Client: How does an antibody grip a site where greasy side chains sit among acids, a lysine and a histidine? My target is fructose-like phosphotransferase enzyme IIB component 1, from Bacillota.

Target: MSKKIVGICACPVGIAHTYMAADAIEAAAKKLGYKSKVETQGSTGIEEKLSAKDLEEADLVIIATAVKLQEEDRLNGFEDKTVRVTLKDAITKSKEIIEENI

Starting antibody Fv: VH: EVQLVQSGAEVKKPGASVKVSCKASGYIFISHMIHWVRQAPGQGLEWIGGIDALSDFIVYRRKFQGRVTMTADTSTSTVYMELSSLRSEDTAVYYCARLAENFGYDVWGQGTLVTVSS VL: DVQVTQSPSSLSASVGDRVTITCRSSQSALNSLGHQLLSWYLHKPGKAPQLLIYEASKLESGVPDRFSGSGSGTDFTLTISSLQPEDFATYYCMQVHGLTYTFGQGTKVEIK

This is the structural model for those sequences.
Amino acid sequence: MSKKIVGICACPVGIAHTYMAADAIEAAAKKLGYKSKVETQGSTGIEEKLSAKDLEEADLVIIATAVKLQEEDRLNGFEDKTVRVTLKDAITKSKEIIEENI
Amino acid sequence: EVQLVQSGAEVKKPGASVKVSCKASGYIFISHMIHWVRQAPGQGLEWIGGIDALSDFIVYRRKFQGRVTMTADTSTSTVYMELSSLRSEDTAVYYCARLAENFGYDVWGQGTLVTVSS
Amino acid sequence: DVQVTQSPSSLSASVGDRVTITCRSSQSALNSLGHQLLSWYLHKPGKAPQLLIYEASKLESGVPDRFSGSGSGTDFTLTISSLQPEDFATYYCMQVHGLTYTFGQGTKVEIK
Repeated sequence: MSKKIVGICACPVGIAHTYMAADAIEAAAKKLGYKSKVETQGSTGIEEKLSAKDLEEADLVIIATAVKLQEEDRLNGFEDKTVRVTLKDAITKSKEIIEENI
Repeated sequence: EVQLVQSGAEVKKPGASVKVSCKASGYIFISHMIHWVRQAPGQGLEWIGGIDALSDFIVYRRKFQGRVTMTADTSTSTVYMELSSLRSEDTAVYYCARLAENFGYDVWGQGTLVTVSS
Repeated sequence: DVQVTQSPSSLSASVGDRVTITCRSSQSALNSLGHQLLSWYLHKPGKAPQLLIYEASKLESGVPDRFSGSGSGTDFTLTISSLQPEDFATYYCMQVHGLTYTFGQGTKVEIK
């Protein structure tokens, strides 16, 4: 059964590097043979919002943000499988982040 | 009103360096990457690279790797592009452009002519 | 390496003509989030480029609706439904693939 990566990428103003980070995480997961779902919090609000089931089923939770996340309380209880990284590191190093933490 | 205002035209000799500035106003400077695009006489648009002051992320087109340096000064809302080891082929109009959330370049500077001649 | 090719390289047309320009890429413009990262620009001598279309088919604010975009994956089209005198320009597509931003070589539209 394939492992699952989930992510949350957020920036205070709807900017392309939120979507760059999300795309990089999804692309890295695909290259490594994992399932993935990545939420973005941008100018149009929350997209691809992670459910409680998504968090429970995930083998790794990647948080890439320049700001405090909206609805951060839903991450309570998942600390053991959560890694927090910068947007820059998600954009440039997602494959390594996944390999080191999964 | 969102604006990008570039520094004035430059004339350089081969082997020199040029540093072009791009001052942003009318929006939150760190909310968008600034990219650089050039057009040589009789040629099309050519992407050079981009800088994100928020995440400290910089990307260069491979062709320019090692010759281009992009920096940002958040206190003045200004991005700089420096191109070194200039050749006559680097003669071009250099534009800065703001990268929109939708990955289009929605705001452009007026362009800076850089002429490289002996 | 991403290669982006426009067709035709140039064309001549009359006011009122329908003009179609194509853009073909060696790599899909579809990113992992389901967006088609292909945009179209108008460029006139002595002026900065102007964004016309983003995400393959979405019209930028302030751009006349005679401009439209279509396509997906590797094949894209810009259409000008009724050419106007102010539409004399060179048109460029630009694709984002990963961290690479690639312009097509351009299409010069001349008005007879």

Consultant: It has to cover the nonpolar surface while leaving polar groups with partners or water. The structures and effects I describe come from computational prediction, not measurement, and real binding may differ. Numbering runs sequentially along each chain; residues marked heavy or light are the antibody's.

Client: Light Asn31 rests against target Asp23. Does light Asn31His make the antibody stickier?

Consultant: No, it is predicted to be less sticky. No reliable pose emerges, so I can only suspect that the ring fits poorly where the small amide sits.

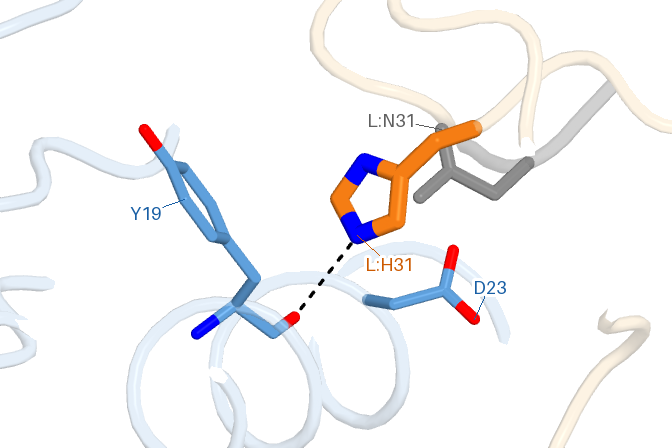
Light Asn31His near target Tyr19 and Asp23, with the old side chain gray, the new one orange and target residues blue. Throughout, dashed lines are the polar contacts of just the one model drawn; the discussion ignores those that don't recur across predictions.

Client: Heavy Asp52 touches target His17 and hydrogen-bonds to it. Does binding go down after heavy Asp52Ser?

Consultant: No, predicted binding goes up, and this becomes the working design. Serine keeps both interactions, so contacts alone don't explain the gain. A neutral hydroxyl may cost less to bury than a carboxylate.

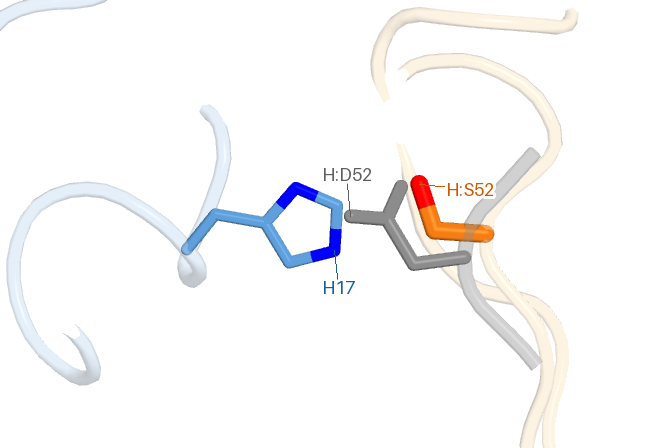
Heavy Asp52Ser beside target His17.

Client: Tell me what light Asn31Trp, at the contact with target Asp23, does to affinity.

Consultant: It lowers the expected affinity sharply. The complex has no dependable arrangement; possibly the indole is too bulky here.

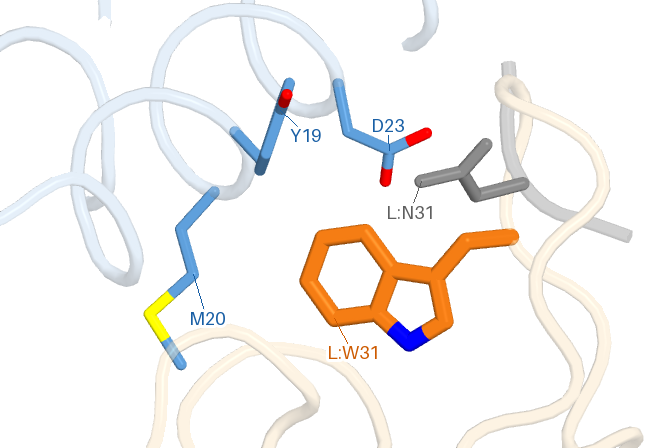
Light Asn31Trp with target Tyr19, Met20 and Asp23.

Client: Light Leu33 lies against target Tyr19, Ala22 and Asp23. How does light Leu33Asn look?

Consultant: Very poor; computed binding deteriorates greatly. The new contacts are uncertain, but an amide probably cannot replace leucine's nonpolar cover on this helix.

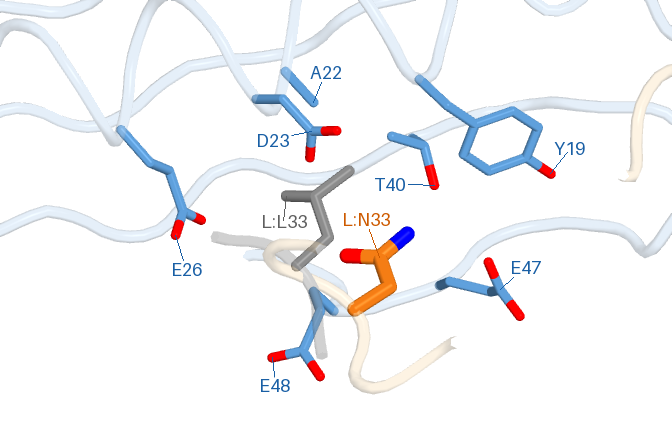
Light Leu33Asn amid target residues including Tyr19, Ala22 and Asp23.

Client: Heavy Glu101 touches target Gly14 and Tyr19 and hydrogen-bonds to Tyr19 and Ser43. Could heavy Glu101Asn, together with light Leu33Gln at that same leucine, give a tighter hold?

Consultant: No, the modelled hold is looser. Heavy Asn101 bonds to target Ser43 and the backbone of Gly14 and Ile15. Light Gln33 meets target Tyr19 and Thr40 and bonds to the Val38 backbone. Elsewhere, heavy Ser52 loses its packing against target His17, and heavy Asp56 its backbone bond to target Lys88. Removing leucine may be the cost, but this variant cannot separate the changes.

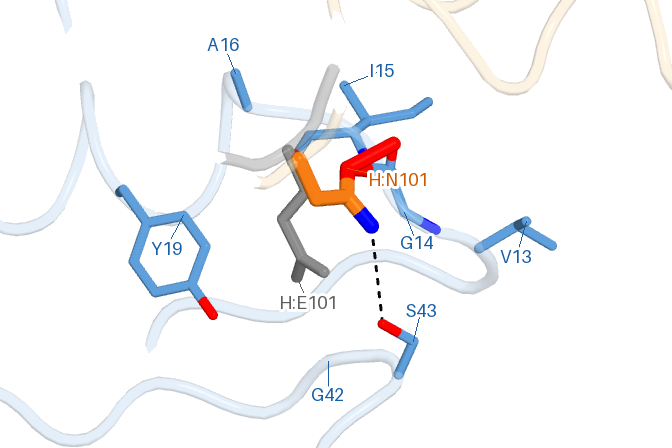
Heavy Glu101Asn with target residues including Gly14, Ile15, Tyr19 and Ser43.

Client: Heavy Phe57 leans on target Lys88, Ile91 and Thr92. Does heavy Phe57Gln make the antibody stickier?

Consultant: No, far less sticky in the prediction, with no trustworthy pose. That patch likely needs a broad hydrophobic face, which glutamine lacks.

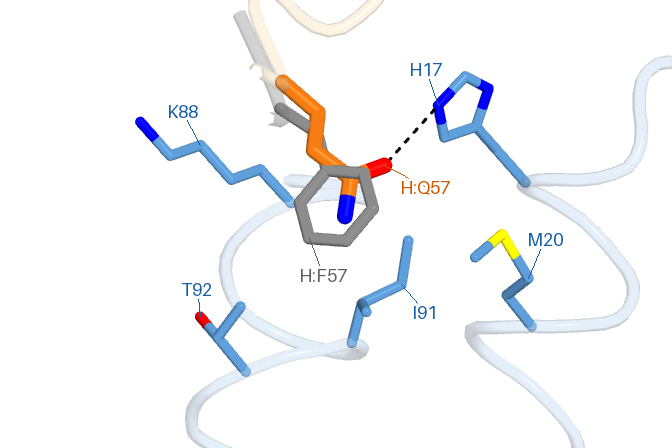
Heavy Phe57Gln facing target His17, Met20, Lys88, Ile91 and Thr92.

Client: Light Asn31Gln lengthens the amide next to target Asp23. Does binding drop?

Consultant: Yes, predicted binding drops steeply, and the placement is unresolved. Since the amide remains, side-chain length seems to matter.

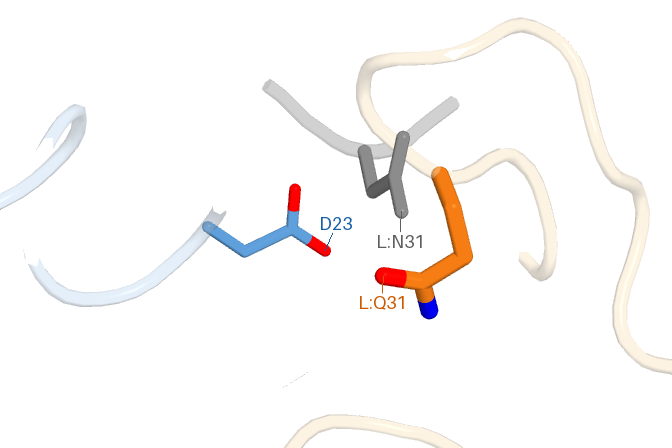
Light Asn31Gln beside target Asp23.

Client: Heavy Ser31 touches target Val13. Tell me what heavy Ser31Asp does to affinity.

Consultant: It greatly lowers computed affinity. There is no firm pose to inspect, though pressing a charge against valine is plausibly costly.

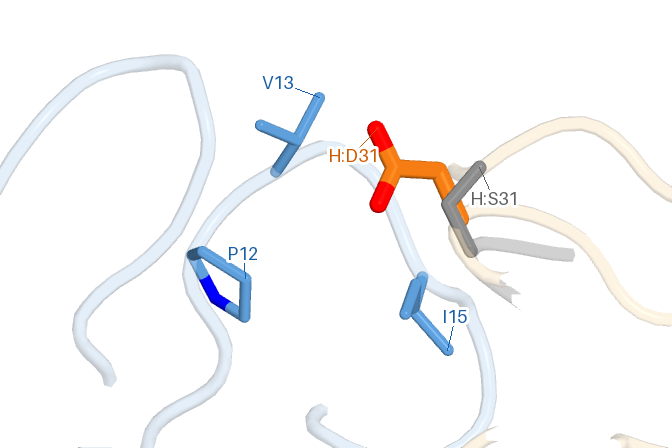
Heavy Ser31Asp near target Pro12, Val13 and Ile15.

Client: Heavy Ser55 only grazes target His17 and Lys88, while light Ser32 touches and hydrogen-bonds to target Asp23. How do heavy Ser55Ile and light Ser32Thr look together?

Consultant: Very promising: predicted binding improves greatly, and both join the working design. The isoleucine packs against target His17 and Leu87. The threonine keeps the bonds to target Asp23, adds one to its backbone, and touches Glu26 and Ala27. Heavy Leu54, Leu99 and Glu101 lose contact with target Ala66, Ala16 and Gly14, respectively. Added nonpolar contact probably outweighs those losses, though neither change can take the credit alone.

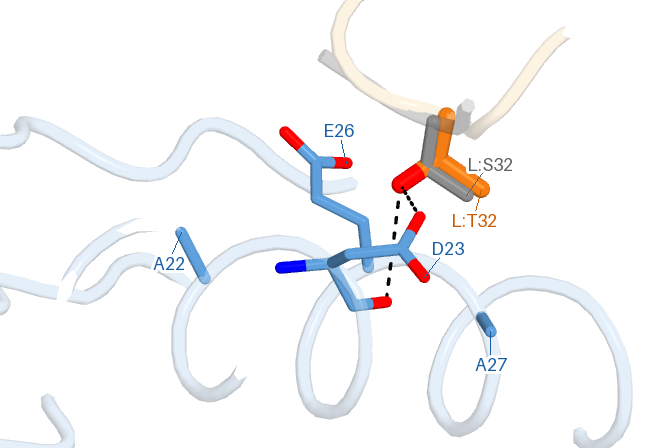
Light Ser32Thr with target Ala22, Asp23, Glu26 and Ala27.

Client: Heavy Phe103 sits against target Ala16, Tyr19 and Met20. Could heavy Phe103Pro tighten the hold?

Consultant: No, a looser hold is expected. Proline makes no lasting target contact, presumably leaving that hydrophobic patch uncovered.

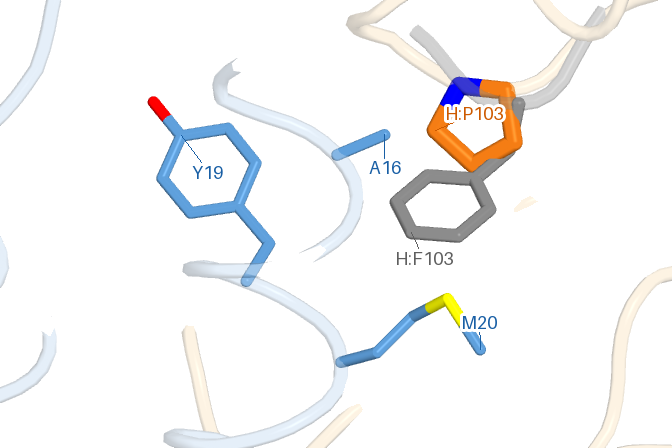
Heavy Phe103Pro opposite target Ala16, Tyr19 and Met20.

Client: Does light Asn31Lys, replacing the amide against target Asp23, make the antibody stickier?

Consultant: No, it is modelled as less sticky, despite a salt bridge to that aspartate. Neighbouring light Thr32 gains a bond to target Glu26 but loses its backbone-mediated bonds with Asp23 and its contact with Ala27. A longer residue may unsettle its neighbour by more than the charge pair repays.

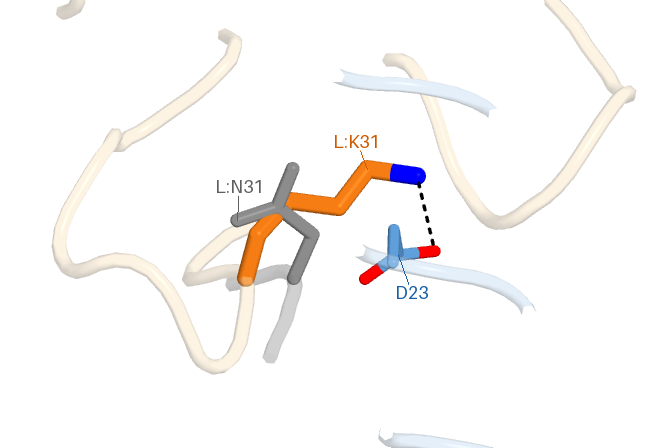
Light Asn31Lys beside target Asp23.

Client: Does binding fall with heavy Ser31Phe, where serine meets target Val13?

Consultant: No, predicted binding stays about level, so serine remains. The ring contacts target Pro12 and Ile15 instead, while heavy Glu101 regains target Gly14 and a bond to the Ser43 backbone. This position apparently tolerates bulk better than negative charge.

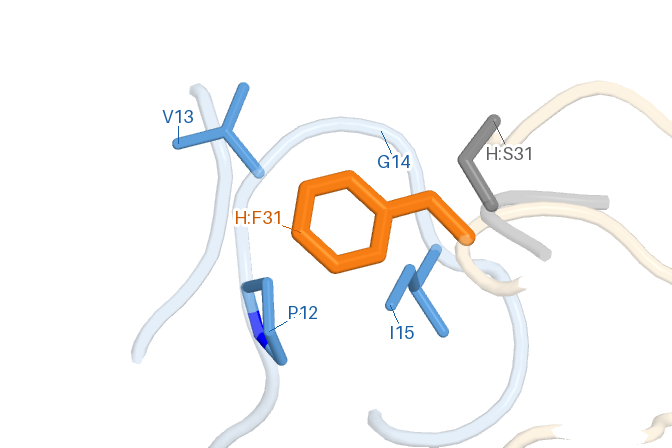
Heavy Ser31Phe along target Pro12, Val13, Gly14 and Ile15.

Client: In the working design, heavy Glu101 touches target Ile15 and Tyr19 and bonds to Ser43. Tell me what heavy Glu101Asn alone does to affinity.

Consultant: It raises predicted affinity and is carried forward. Asparagine keeps only the contact with target Ile15, and light Thr32 loses its bond to the target Asp23 backbone, so the contacts don't explain it. Shedding a partly buried charge may help. The result also points to light Leu33Gln as the earlier pair's problem, although the surrounding design now differs.

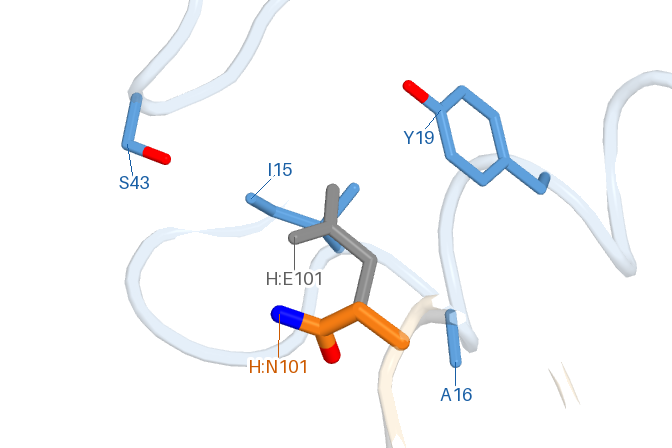
Heavy Glu101Asn with target Ile15, Ala16, Tyr19 and Ser43.

Client: How does heavy Phe103Tyr look, adding a hydroxyl to the ring on target Ala16, Tyr19 and Met20?

Consultant: Poor; modelled binding deteriorates. Tyrosine keeps target Tyr19 and Met20 and bonds to the latter's backbone, but loses Ala16. Heavy Phe57 also parts from target Met20. Accommodating the hydroxyl probably shifts the packing.

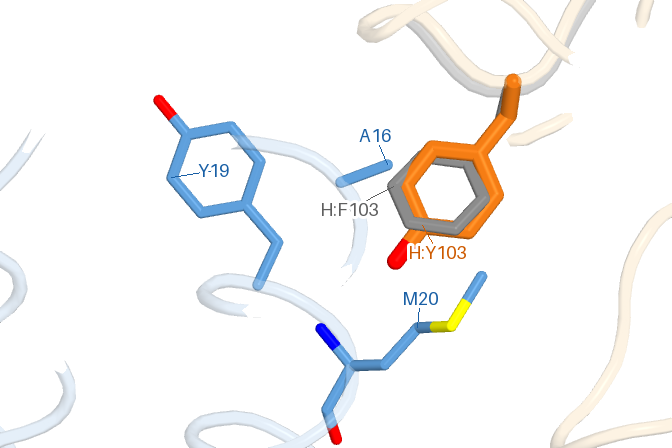
Heavy Phe103Tyr near target Ala16, Tyr19 and Met20.

Client: Could heavy Phe103Val, on that same patch, give a tighter hold?

Consultant: No, the predicted hold is much looser. Valine finds no stable contact with the target; though hydrophobic, it is probably too short.

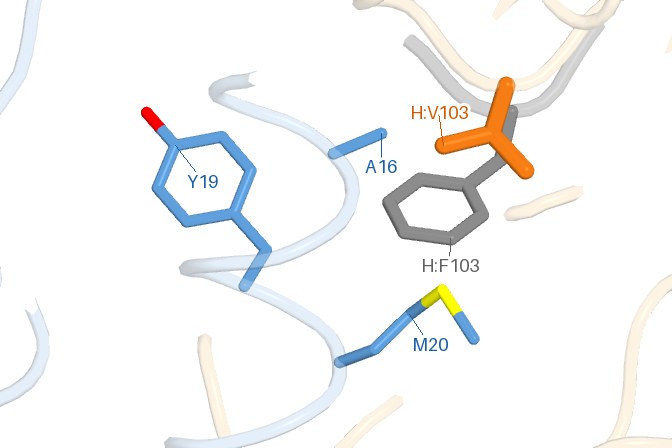
Heavy Phe103Val facing target Ala16, Tyr19 and Met20.

Client: Heavy Asp56 bonds through its backbone to target Lys88. Does heavy Asp56Glu make the antibody stickier?

Consultant: No, about equally sticky by prediction, so aspartate stays. The bond persists, and light Thr32 regains its bond to the target Asp23 backbone. A main-chain contact plausibly cares little which acid is attached.

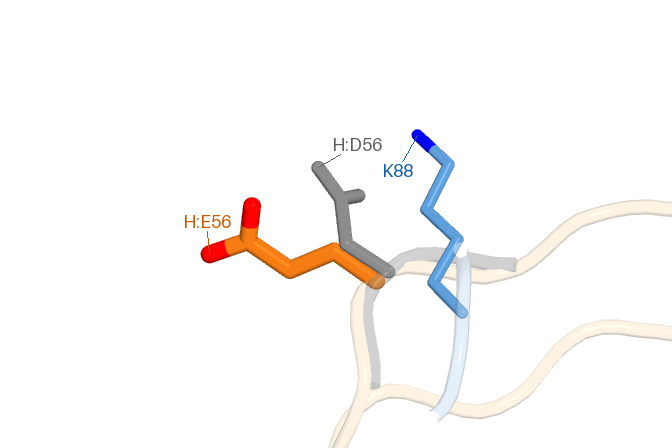
Heavy Asp56Glu beside target Lys88.

Client: Heavy Phe103Trp enlarges the ring on target Ala16, Tyr19 and Met20. Does binding go down?

Consultant: Yes, computed binding falls a long way. Tryptophan touches target Tyr19 and Met20 but not Ala16, whose backbone now bonds to heavy Asn101. Heavy Phe57 again loses target Met20. As with tyrosine, a larger side chain seems to disrupt the shared packing.

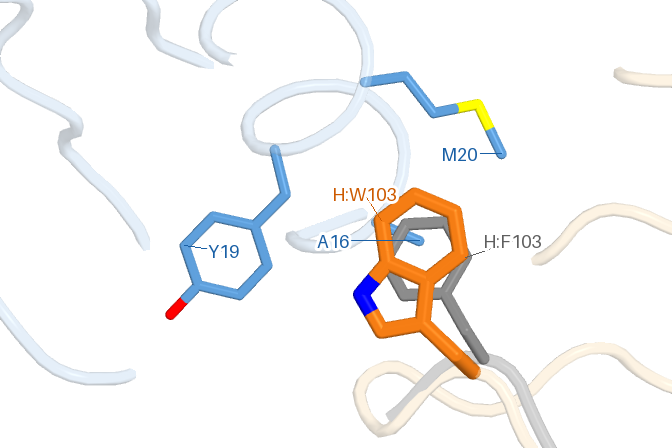
Heavy Phe103Trp with target Ala16, Tyr19 and Met20.

Client: Light Thr32 bonds to target Asp23 and touches Glu26 and Ala27. How does light Thr32His look?

Consultant: Unremarkable, with predicted binding essentially unchanged, so threonine stays. Histidine makes the same contacts, suggesting that either polar side chain can serve.

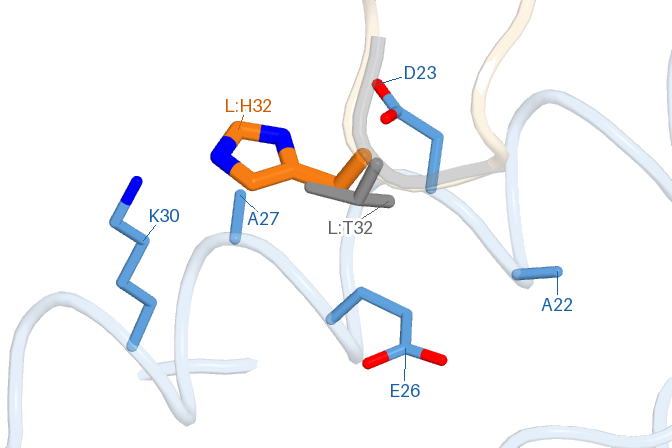
Light Thr32His among target Ala22, Asp23, Glu26, Ala27 and Lys30.

Client: Which design comes out best overall?

Consultant: The one carrying heavy Asp52Ser, Ser55Ile and Glu101Asn with light Ser32Thr. It is predicted to bind far better than the start, with a confidently modelled interface.

Its sequence: VH: EVQLVQSGAEVKKPGASVKVSCKASGYIFISHMIHWVRQAPGQGLEWIGGISALIDFIVYRRKFQGRVTMTADTSTSTVYMELSSLRSEDTAVYYCARLANNFGYDVWGQGTLVTVSS VL: DVQVTQSPSSLSASVGDRVTITCRSSQSALNTLGHQLLSWYLHKPGKAPQLLIYEASKLESGVPDRFSGSGSGTDFTLTISSLQPEDFATYYCMQVHGLTYTFGQGTKVEIK

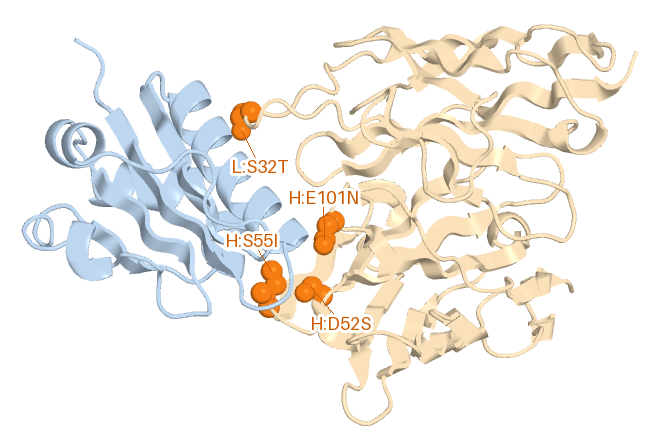
The whole final complex, with the target pale blue, the antibody pale orange and side chains that differ from the start as orange spheres.

Client: So what does this target want from a binder?

Consultant: The predictions favor well-fitted hydrophobic anchors: heavy Phe103 on target Ala16, Tyr19 and Met20; heavy Phe57 on target Met20, Ile91 and Thr92; and light Leu33 on target Tyr19 and Ala22.

Around these, they favor compact neutral residues: heavy Ser52 at target His17, heavy Asn101 at target Ile15, and light Asn31 at target Asp23. They also favor heavy Ile55 against target His17 and Leu87, combined with threonine or histidine at light 32 to hydrogen-bond to target Asp23.

They argue against acids at heavy 31, 52 and 101, amides replacing heavy Phe57 or light Leu33, larger residues at light 31, and either shrinking or enlarging heavy Phe103. A new salt bridge or hydrogen bond appears a poor trade when it disturbs the neighbouring contacts.